# Fitting a minibinder to the archaeal protein GF326_13730

How do you grip a surface where oily side chains lie among glutamines and positive charges? Hydrocarbon is best shielded from water, but an amide or a charge that gives up its water needs a partner in return. That is the problem posed by a largely helical site on our target, the archaeal DNA-binding protein GF326_13730.

Here is the target sequence: MASDEDLSALRKRRLEELKAQRENQGQAAEAQAQAQAEAEAQKQALMRRILTPEARQRLQNVKLVRPDFASQMELQLIQLAKSGRVSLPMSDELLKKLLKQVQSQQKKRDINIRRV

And here is our starting minibinder, 93 residues long: SAREARENFIVWLFMIAFLLQYVVDGLSDISLEDFLELVEEFRPDDITDYDEAAEVLELEIELVRSQPNFNARAERHAEGLERFIRRLRRRRQ

Here is the predicted structure of the unmutated complex.
């Protein structure tokens, strides 16, 4: 059977392990939050370069109502800009066409996006 | 005009890439095959460069597969794009 000294050593080691684990989790969570903020800032800097001010305002208005949809639009717009297939910055009229096309296919054929 | 035709082509490809991710992810009530037929119905009549359409969608596939969090959902999206590219190539003149 374990002695009182052996049991005390086990408890101390366990407490030290839990403390180290908690500190590592806190540092990882803080680093992750900072990386996410930097990535978002970089994305918004790209959006300022690839969209006219009017297009950015329209997309921000969409983001207020449908944030997940708008975030997916941002990613797809960045891909479109990288393709070299459109003039930059993209105009508000092009953005309206993109939004209209997506909405008309959803409405016309009952394409229900449940998570958005 | 040629500029309008170019924009319609780009808008059509954007629509496909954007909506397909929800169809293959099960976030939509429409099947992949029904979706592919639907987008062909709205294909701009003046598209003449199916190779360019395939190149644009192949770039999307590369970007999807290079994501740090590539998963089964992203794989289904890439496979859906590959199926659409095969349909484009069958209709090529």
């Amino acid at each position: 059977m374990a002695s009182d000294e052996d049991l005390s050593a086990l408890r101390k080691r366990r407490l030290e392990e839990l403390k180290a684990q908690r500190e590592n989790q806190g540092q990882a969570a803080e680093a992750q939050a900072q990386a996410q903020a930097e990535a978002e800032a970089q994305k918004q800097a790209l959006m300022r370069r690839i969209l006219t001010p009017e297009a950015r305002q329209r997309l921000q208005n969409v983001k207020l109502v449908r944030p997940d949809f708008a975030s997916q639009m941002e990613l797809q717009l960045i891909q479109l800009a990288k393709s070299g297939r459109v003039s930059l910055p993209m105009s508000d009229e092009l953005l309206k066409k993109l939004l209209k096309q997506v909405q008309s296919q959803q409405k016309k054929r009952d394409i229900n996006i449940r998570r958005v | 005009s040629a500029r309008e035709a170019r924009e319609n082509f780009i808008v059509w490809l954007f629509m496909i890439a954007f909506l397909l991710q929800y169809v293959v992810d099960g976030l939509s009530d429409i099947s992949l095959e029904d979706f592919l037929e639907l987008v062909e119905e709205f294909r701009p009549d003046d598209i003449t460069d199916y190779d360019e359409a395939a190149e644009v969608l192949e770039l999307e596939i590369e970007l999807v597969r290079s994501q740090p969090n590539f998963n089964a959902r992203a794989e289904r999206h890439a496979e859906g794009l590959e199926r659409f590219i095969r349909r484009l190539r069958r209709r090529r003149q």

At the outset, the binder's first helix lies against the target's helices, the following loop and second helix meet the target's C-terminal stretch, and the third helix sits near target Arg85. Each step makes one or two mutations in the incumbent, the best binder so far, and is compared with it. Every structure and every change in binding is a prediction, not a measurement.

## 1. Val11→Phe

We look first at Val11→Phe, and the predicted call is that it greatly reduces binding. In the first helix, the valine nestles against target Lys97, Leu98 and Gln101. With phenylalanine there, the binder has no reliable placement on the target. Both side chains are hydrophobic, so the trouble is probably shape: a ring needs much more room than a compact, branched valine. The starting design remains the incumbent.

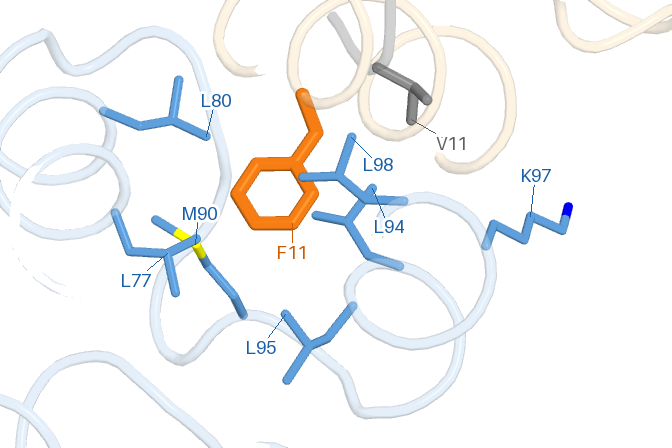
Val11→Phe, with the old side chain gray, the new one orange and target residues, including Leu94, Lys97 and Leu98, blue. In every panel, a dashed line is a polar contact in that particular model; some don't hold up in repeat predictions, and the text doesn't count them.

## 2. Leu19→Met/Leu38→Ala

Leu19→Met/Leu38→Ala likely disfavors complex formation. Binder Leu19, in the first helix, rests on target Gln105 and Gln106, while binder Leu38, in the second, meets target Arg109 and Ile111. One leucine becomes more flexible and the other much shorter. The resulting complex is too uncertain to interpret, so we cannot blame either mutation individually, and we set the pair aside.

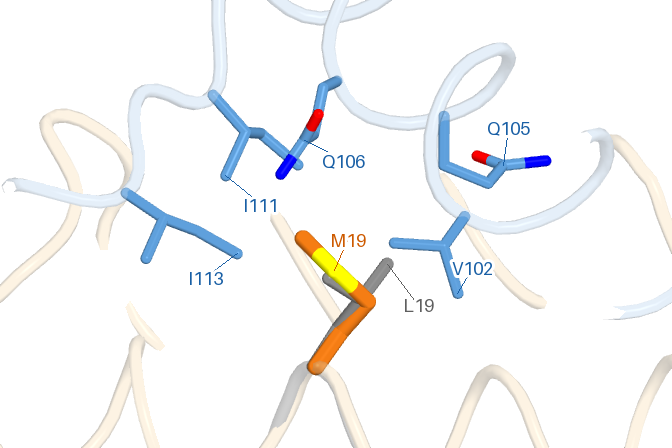
Leu19→Met beside target Val102, Gln105 and Gln106.

## 3. Glu7→Trp/Ile30→Trp

Set against the incumbent, Glu7→Trp/Ile30→Trp is predicted to underperform it badly. The glutamate, early in the first helix, forms a salt bridge with target Lys97, and the isoleucine, in the loop, touches target Ile111. Two tryptophans remove that charge pair and add considerable bulk, and no convincing complex emerges. Either could be responsible, and neither is kept.

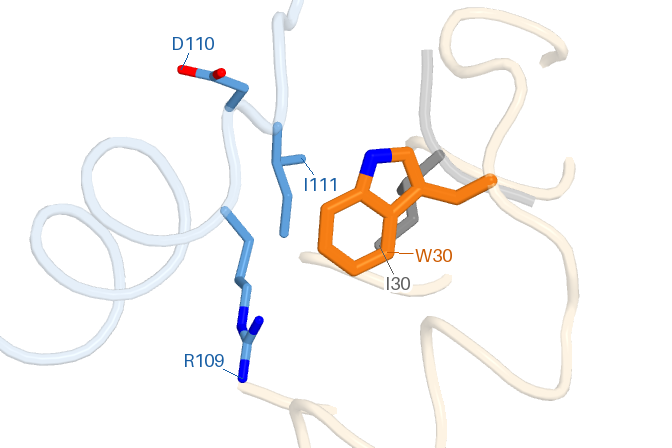
Ile30→Trp, laid onto the earlier design's pose, near target Arg109, Asp110 and Ile111.

## 4. Val11→His/Asp25→Ile

Next we look at Val11→His/Asp25→Ile, where the prediction is sharply reduced binding. Histidine brings a polar ring to where valine meets target Leu98 and its neighbours. Isoleucine, at the end of the first helix, cannot keep the aspartate's salt bridge to target Arg115. The binder again lacks a dependable placement, which fits a dislike of rings at position 11, although the second mutation clouds that inference.

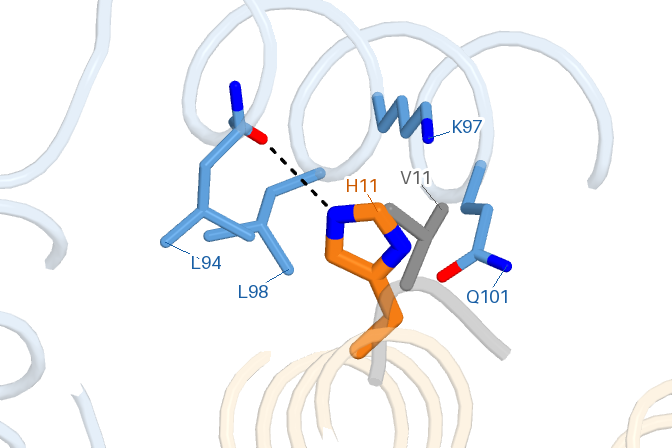
Val11→His among target Leu94, Lys97, Leu98 and Gln101.

## 5. Glu7→Tyr

Glu7→Tyr likely works against complex formation. This time the glutamate that pairs with target Lys97 is changed alone, and that is enough to leave the binding arrangement uncertain. Tyrosine can form hydrogen bonds but offers lysine no negative charge. Together with step 3, this suggests that an acid suits position 7 better than a large aromatic does.

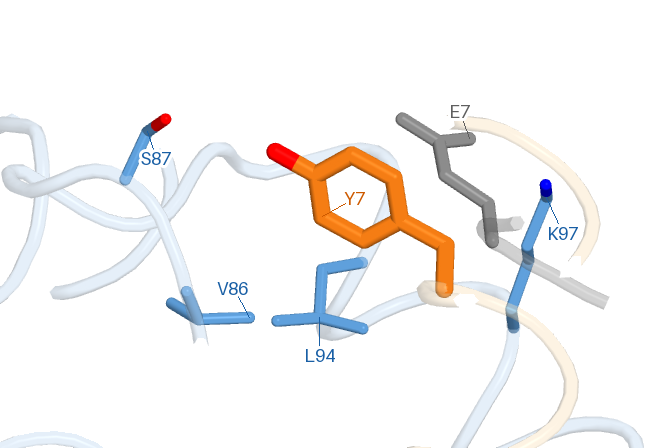
Glu7→Tyr near target Val86, Leu94 and Lys97.

## 6. Asp29→Leu/Phe42→Trp

In predicted standing, Asp29→Leu/Phe42→Trp roughly matches the incumbent. Loop position 29 trades a salt bridge with target Arg114 for packing and a backbone hydrogen bond with target Asp110. In the second helix, phenylalanine lies against target Gln105 and Lys108, whereas tryptophan lies against Gln105 and Arg109 and hydrogen-bonds to the glutamine. Binder Leu27 also loses its backbone bond to target Arg114. Gains and losses may cancel, and we stay with the starting design.

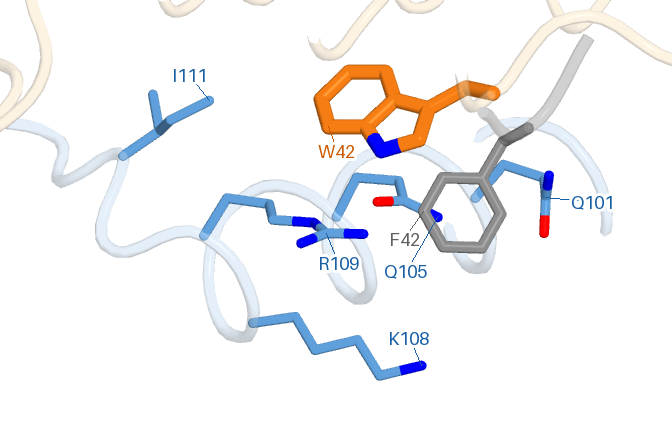
Phe42→Trp beside target Gln105, Lys108 and Arg109.

## 7. Phe42→Asp

Now consider Phe42→Asp, for which the predicted call is enhanced binding. Where the ring leans on target Gln105 and Lys108, aspartate forms salt bridges with target Lys108 and Arg109. Along the first helix, binder Glu7, Phe14 and Met15 gain packing against target Leu94, Leu80 and Val102, respectively. A carboxylate plausibly complements this basic stretch better than either phenylalanine or tryptophan. This variant becomes the incumbent.

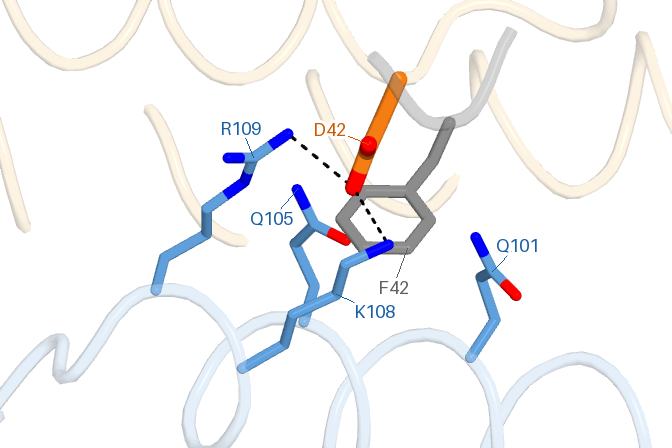
Phe42→Asp with target Gln101, Gln105, Lys108 and Arg109.

## 8. Asn8→Glu

Asn8→Glu likely leaves complex formation about where it is. The asparagine, in the first helix, only grazes target Lys97. You might expect glutamate to pair with that lysine, but it makes no lasting target contact. Apparently a nearby opposite charge is not enough without suitable geometry, and the incumbent stands.

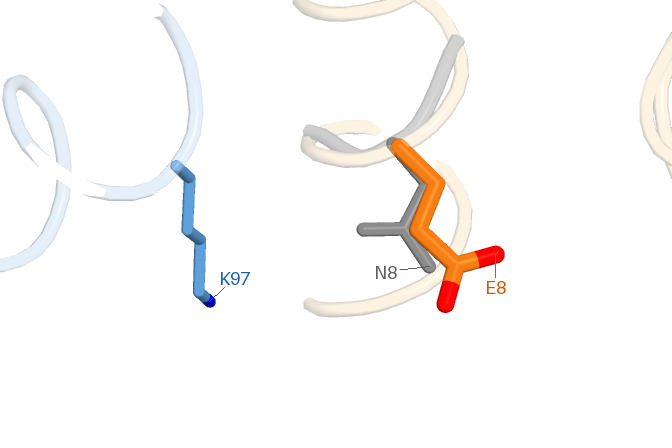
Asn8→Glu and target Lys97.

## 9. Met15→His/Leu63→His

The set Met15→His/Leu63→His is predicted to fall far below the incumbent. The methionine stretches from the first helix across target Gln101, Val102 and Gln105, and the leucine reaches from the third to target Gln79. With both histidines, no trustworthy complex appears. Glutamines have methylene groups to pack against, and rigid polar rings may fit these less well, though we cannot separate the two effects.

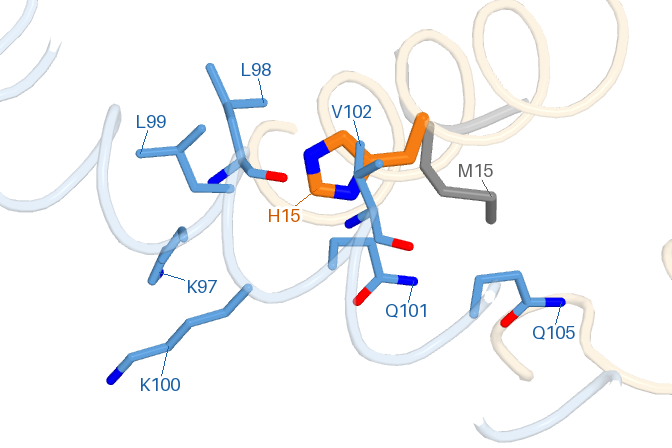
Met15→His, superimposed on the earlier design's pose, near target Gln101, Val102 and Gln105.

## 10. Ala17→Tyr

We turn to Ala17→Tyr, and the prediction is weaker binding. Alanine and tyrosine alike merely brush target Gln76 from the first helix. Elsewhere, binder Glu7 loses its packing with target Leu94, as does binder Leu59 with target Ser83. The ring gains no real contact and may instead nudge the binder's helices out of place. We keep alanine.

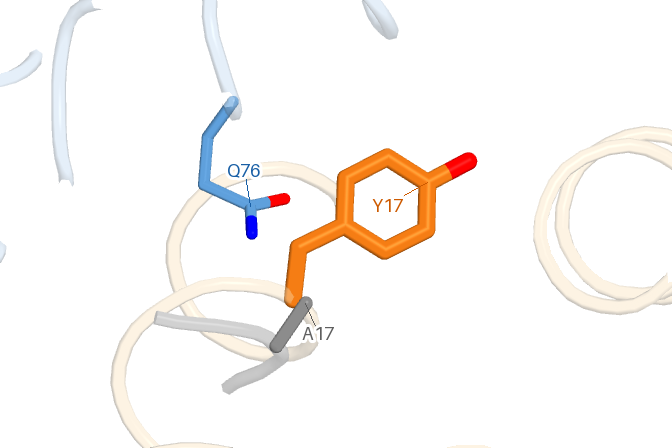
Ala17→Tyr near target Gln76.

## 11. Phe14→Tyr/Leu38→Tyr

Phe14→Tyr/Leu38→Tyr likely disfavors complex formation strongly. Binder Phe14, midway along the first helix, sits among target Met73, Gln76, Leu77, Leu80 and Leu98. Binder Leu38 meets target Arg109 through packing and a backbone hydrogen bond. The double mutant cannot be placed with confidence. Burying a hydroxyl in the oily surroundings of position 14 could be costly, but so could the bulk at 38.

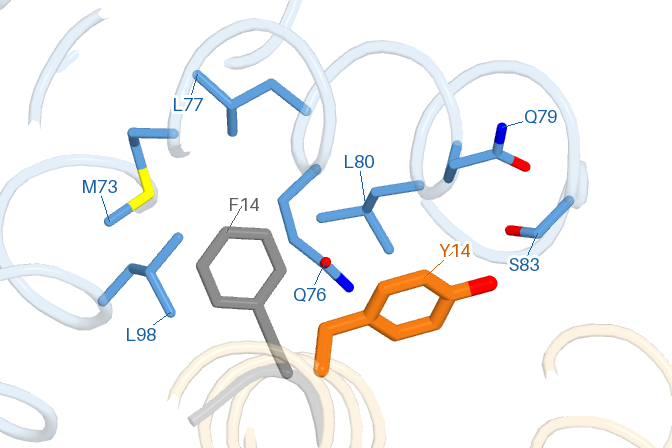
Phe14→Tyr among target Met73, Gln76, Leu77, Leu80 and Leu98.

## 12. Ala17→Leu/Ser28→Phe

Against the incumbent, Ala17→Leu/Ser28→Phe is expected to underperform. Position 17 still only skims target Gln76. In the loop, a serine that hardly reaches target Ile111 and Asn112 becomes a phenylalanine resting on target Ile113. Binder Gln21 gains a hydrogen bond to target Gln72, but binder Met15 and Leu19 both lose target Val102. As in step 10, bulk at 17 may disturb the fit, although here it is not isolated.

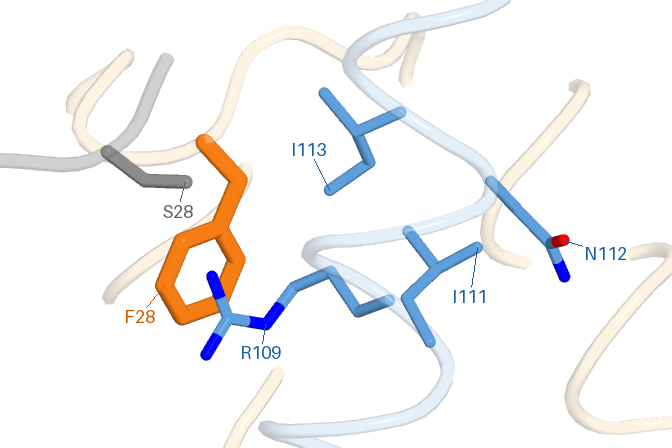
Ser28→Phe near target Ile111, Asn112 and Ile113.

## 13. Leu38→Ala/Val56→Ala

For Leu38→Ala/Val56→Ala, the predicted call is stronger binding. Alanine at 38 preserves both the packing and the backbone hydrogen bond with target Arg109. Alanine at 56, in the third helix, still touches target Arg85 and adds a backbone hydrogen bond to it. Binder Glu7, Tyr22 and Asp42 gain packing, while binder Glu52 and Glu55 lose their salt bridges to that arginine.

Smaller side chains may let the helices settle more comfortably. Notice, though, that Leu38→Ala also belongs to the unfavorable pair in step 2, so we credit only the combination. Both alanines join Asp42 in the incumbent.

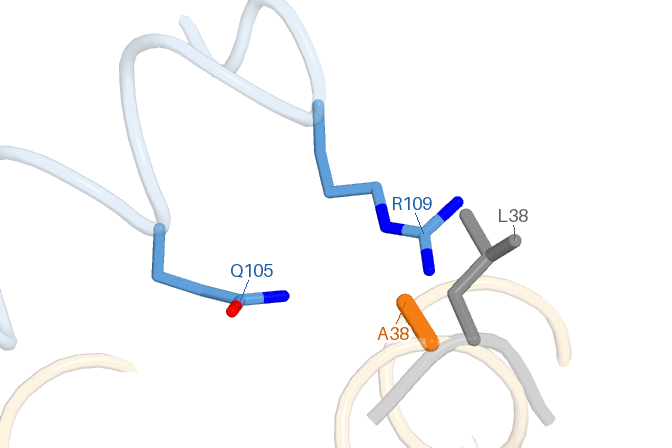
Leu38→Ala beside target Gln105 and Arg109.

## 14. Gly26→Lys

Gly26→Lys likely hinders complex formation severely. This loop glycine makes a backbone hydrogen bond to target Arg114, whereas lysine finds no stable partner. Some contacts appear elsewhere, but binder Leu19 loses target Val102, and binder Tyr22 loses target Gln72 and Ile113. Glycine may permit a turn that lysine resists, or the basic target tail may repel the added charge. Glycine stays.

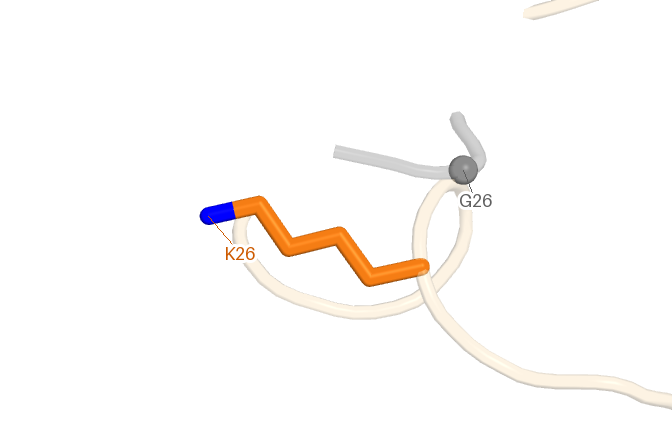
Gly26→Lys, with no target residue close enough to draw.

## 15. Ile10→Gln/Arg73→Pro

The pair Ile10→Gln/Arg73→Pro is predicted to trail the incumbent. From the first helix, isoleucine covers target Leu80, Arg85 and Val86. Glutamine hydrogen-bonds to the arginine but lets go of the leucine. In the fourth helix, binder Arg73 scarcely reaches target Gln72, and proline makes no consistent contact. Binder Asp29 also comes near the like charge of target Asp110. Lost hydrophobic packing, repulsion or a helix strained by proline could each contribute.

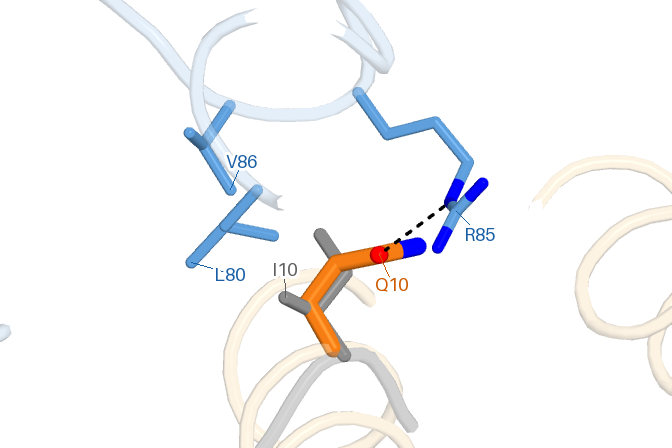
Ile10→Gln with target Leu80, Arg85 and Val86.

## 16. Tyr22→Gln/Leu59→Glu

We come to Tyr22→Gln/Leu59→Glu, and the prediction is greatly enhanced binding. Late in the first helix, tyrosine's packing against target Gln72 and Ile113 gives way to a glutamine hydrogen bond with Gln72. In the third helix, leucine's contact with target Ser83 gives way to a glutamate salt bridge with target Arg85.

The whole binder shifts. Its Leu27 now touches target Gln72, its Glu41 pairs with target Lys108, and its Asp42 hydrogen-bonds to target Gln101, while its Glu7 and Met15 lose some packing. Matching polar partners plausibly helps, but we cannot divide the benefit between the mutations and the repositioning. Both mutations enter the incumbent.

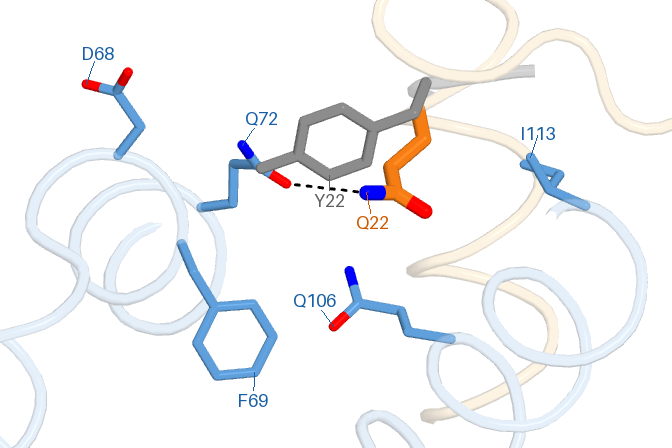
Tyr22→Gln near target Phe69, Gln72 and Ile113.

## 17. Glu52→Pro

Glu52→Pro likely makes little difference to complex formation. In the current incumbent, this third-helix glutamate is again paired with target Arg85. Proline gives that up, but binder Glu60 forms its own bridge to the arginine, which may compensate. Packing is gained at binder Ile30 and lost at binder Leu63. We retain the glutamate.

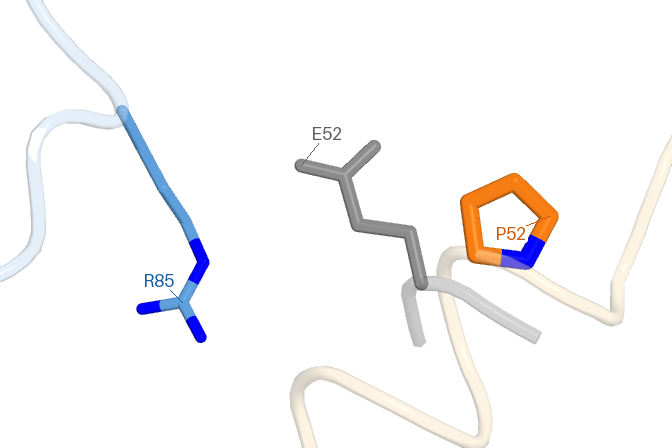
Glu52→Pro and target Arg85.

## 18. Val11→Leu/Phe18→Gln

Compared with the incumbent, Val11→Leu/Phe18→Gln is predicted to do far worse. Leucine keeps valine's target partners, Lys97, Leu98 and Gln101. Two turns along the helix, glutamine hydrogen-bonds to target Gln72 but surrenders the ring's packing against target Phe69, Met73 and Gln76. Binder Gln21 and Asp25 also gain bonds to target Gln72, while binder Gln22 loses its own. The missing ring is a tempting explanation, yet every variant with a larger residue at 11 has fared poorly, so both mutations remain suspects.

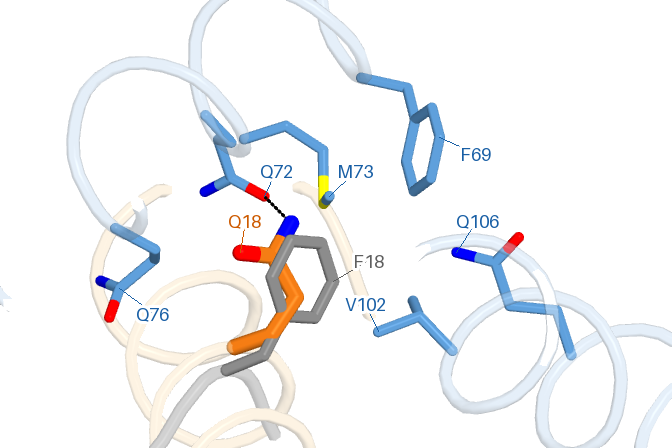
Phe18→Gln among target Phe69, Gln72, Met73 and Val102.

## 19. Ala72→Pro/Glu79→Arg

Looking at Ala72→Pro/Glu79→Arg, we get a prediction of essentially unchanged binding. Both positions lie in the binder's fourth helix, and neither holds a contact with the target before or after. That is probably why even a proline and a charge reversal matter so little. The incumbent is unchanged.

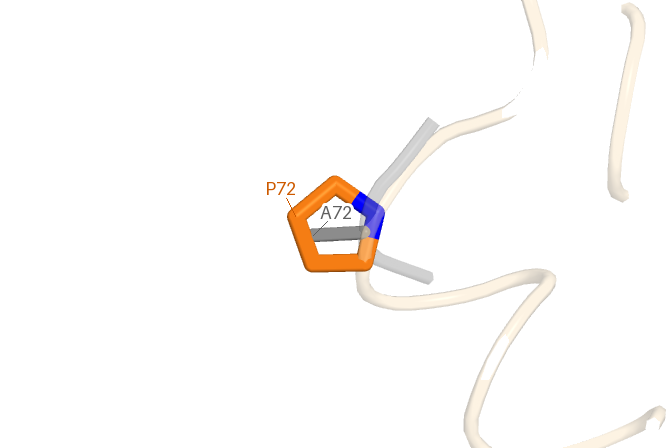
Ala72→Pro, with no target residue near enough to show.

## What the predictions favor

The best design overall comes from step 16. It carries Tyr22→Gln/Leu38→Ala/Phe42→Asp/Val56→Ala/Leu59→Glu, has a confidently modelled interface, and is predicted to bind far better than the start.

Its sequence is: SAREARENFIVWLFMIAFLLQQVVDGLSDISLEDFLEAVEEDRPDDITDYDEAAEALEEEIELVRSQPNFNARAERHAEGLERFIRRLRRRRQ

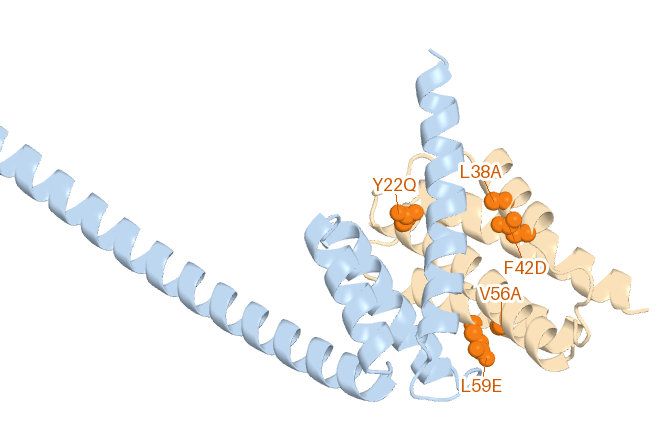
The final complex, with the target pale blue, the binder pale orange and side chains that differ from the start as orange spheres.

So what does this target want? The predictions favor a hydrophobic face on the binder's first helix, made of Ile10, a compact Val11, Phe14, Met15 and Phe18. Together these cover target Phe69, Met73, Leu77, Leu80, Leu98 and Val102.

Around that face, they favor polar groups that can reach a partner. Binder Glu7, Asp29 and Glu41 pair with target Lys97, Arg109 and Lys108, respectively. Binder Glu59 and the more dispensable Glu52 meet target Arg85, and binder Gln22 bonds to target Gln72. Binder Asp42, the only mutation favorable when tried alone, ends up hydrogen-bonded to target Gln101 and Gln105. Small residues at binder positions 38 and 56 are favored as a pair.

The predictions argue against aromatic rings at binder positions 7 and 11, bulk at 17, and lysine in place of Gly26. With less certainty, because those mutations come in pairs, they also argue against making positions 10, 14, 15 and 18 more polar. The favored binder keeps its centre oily and closely fitted, with acids and amides around the rim.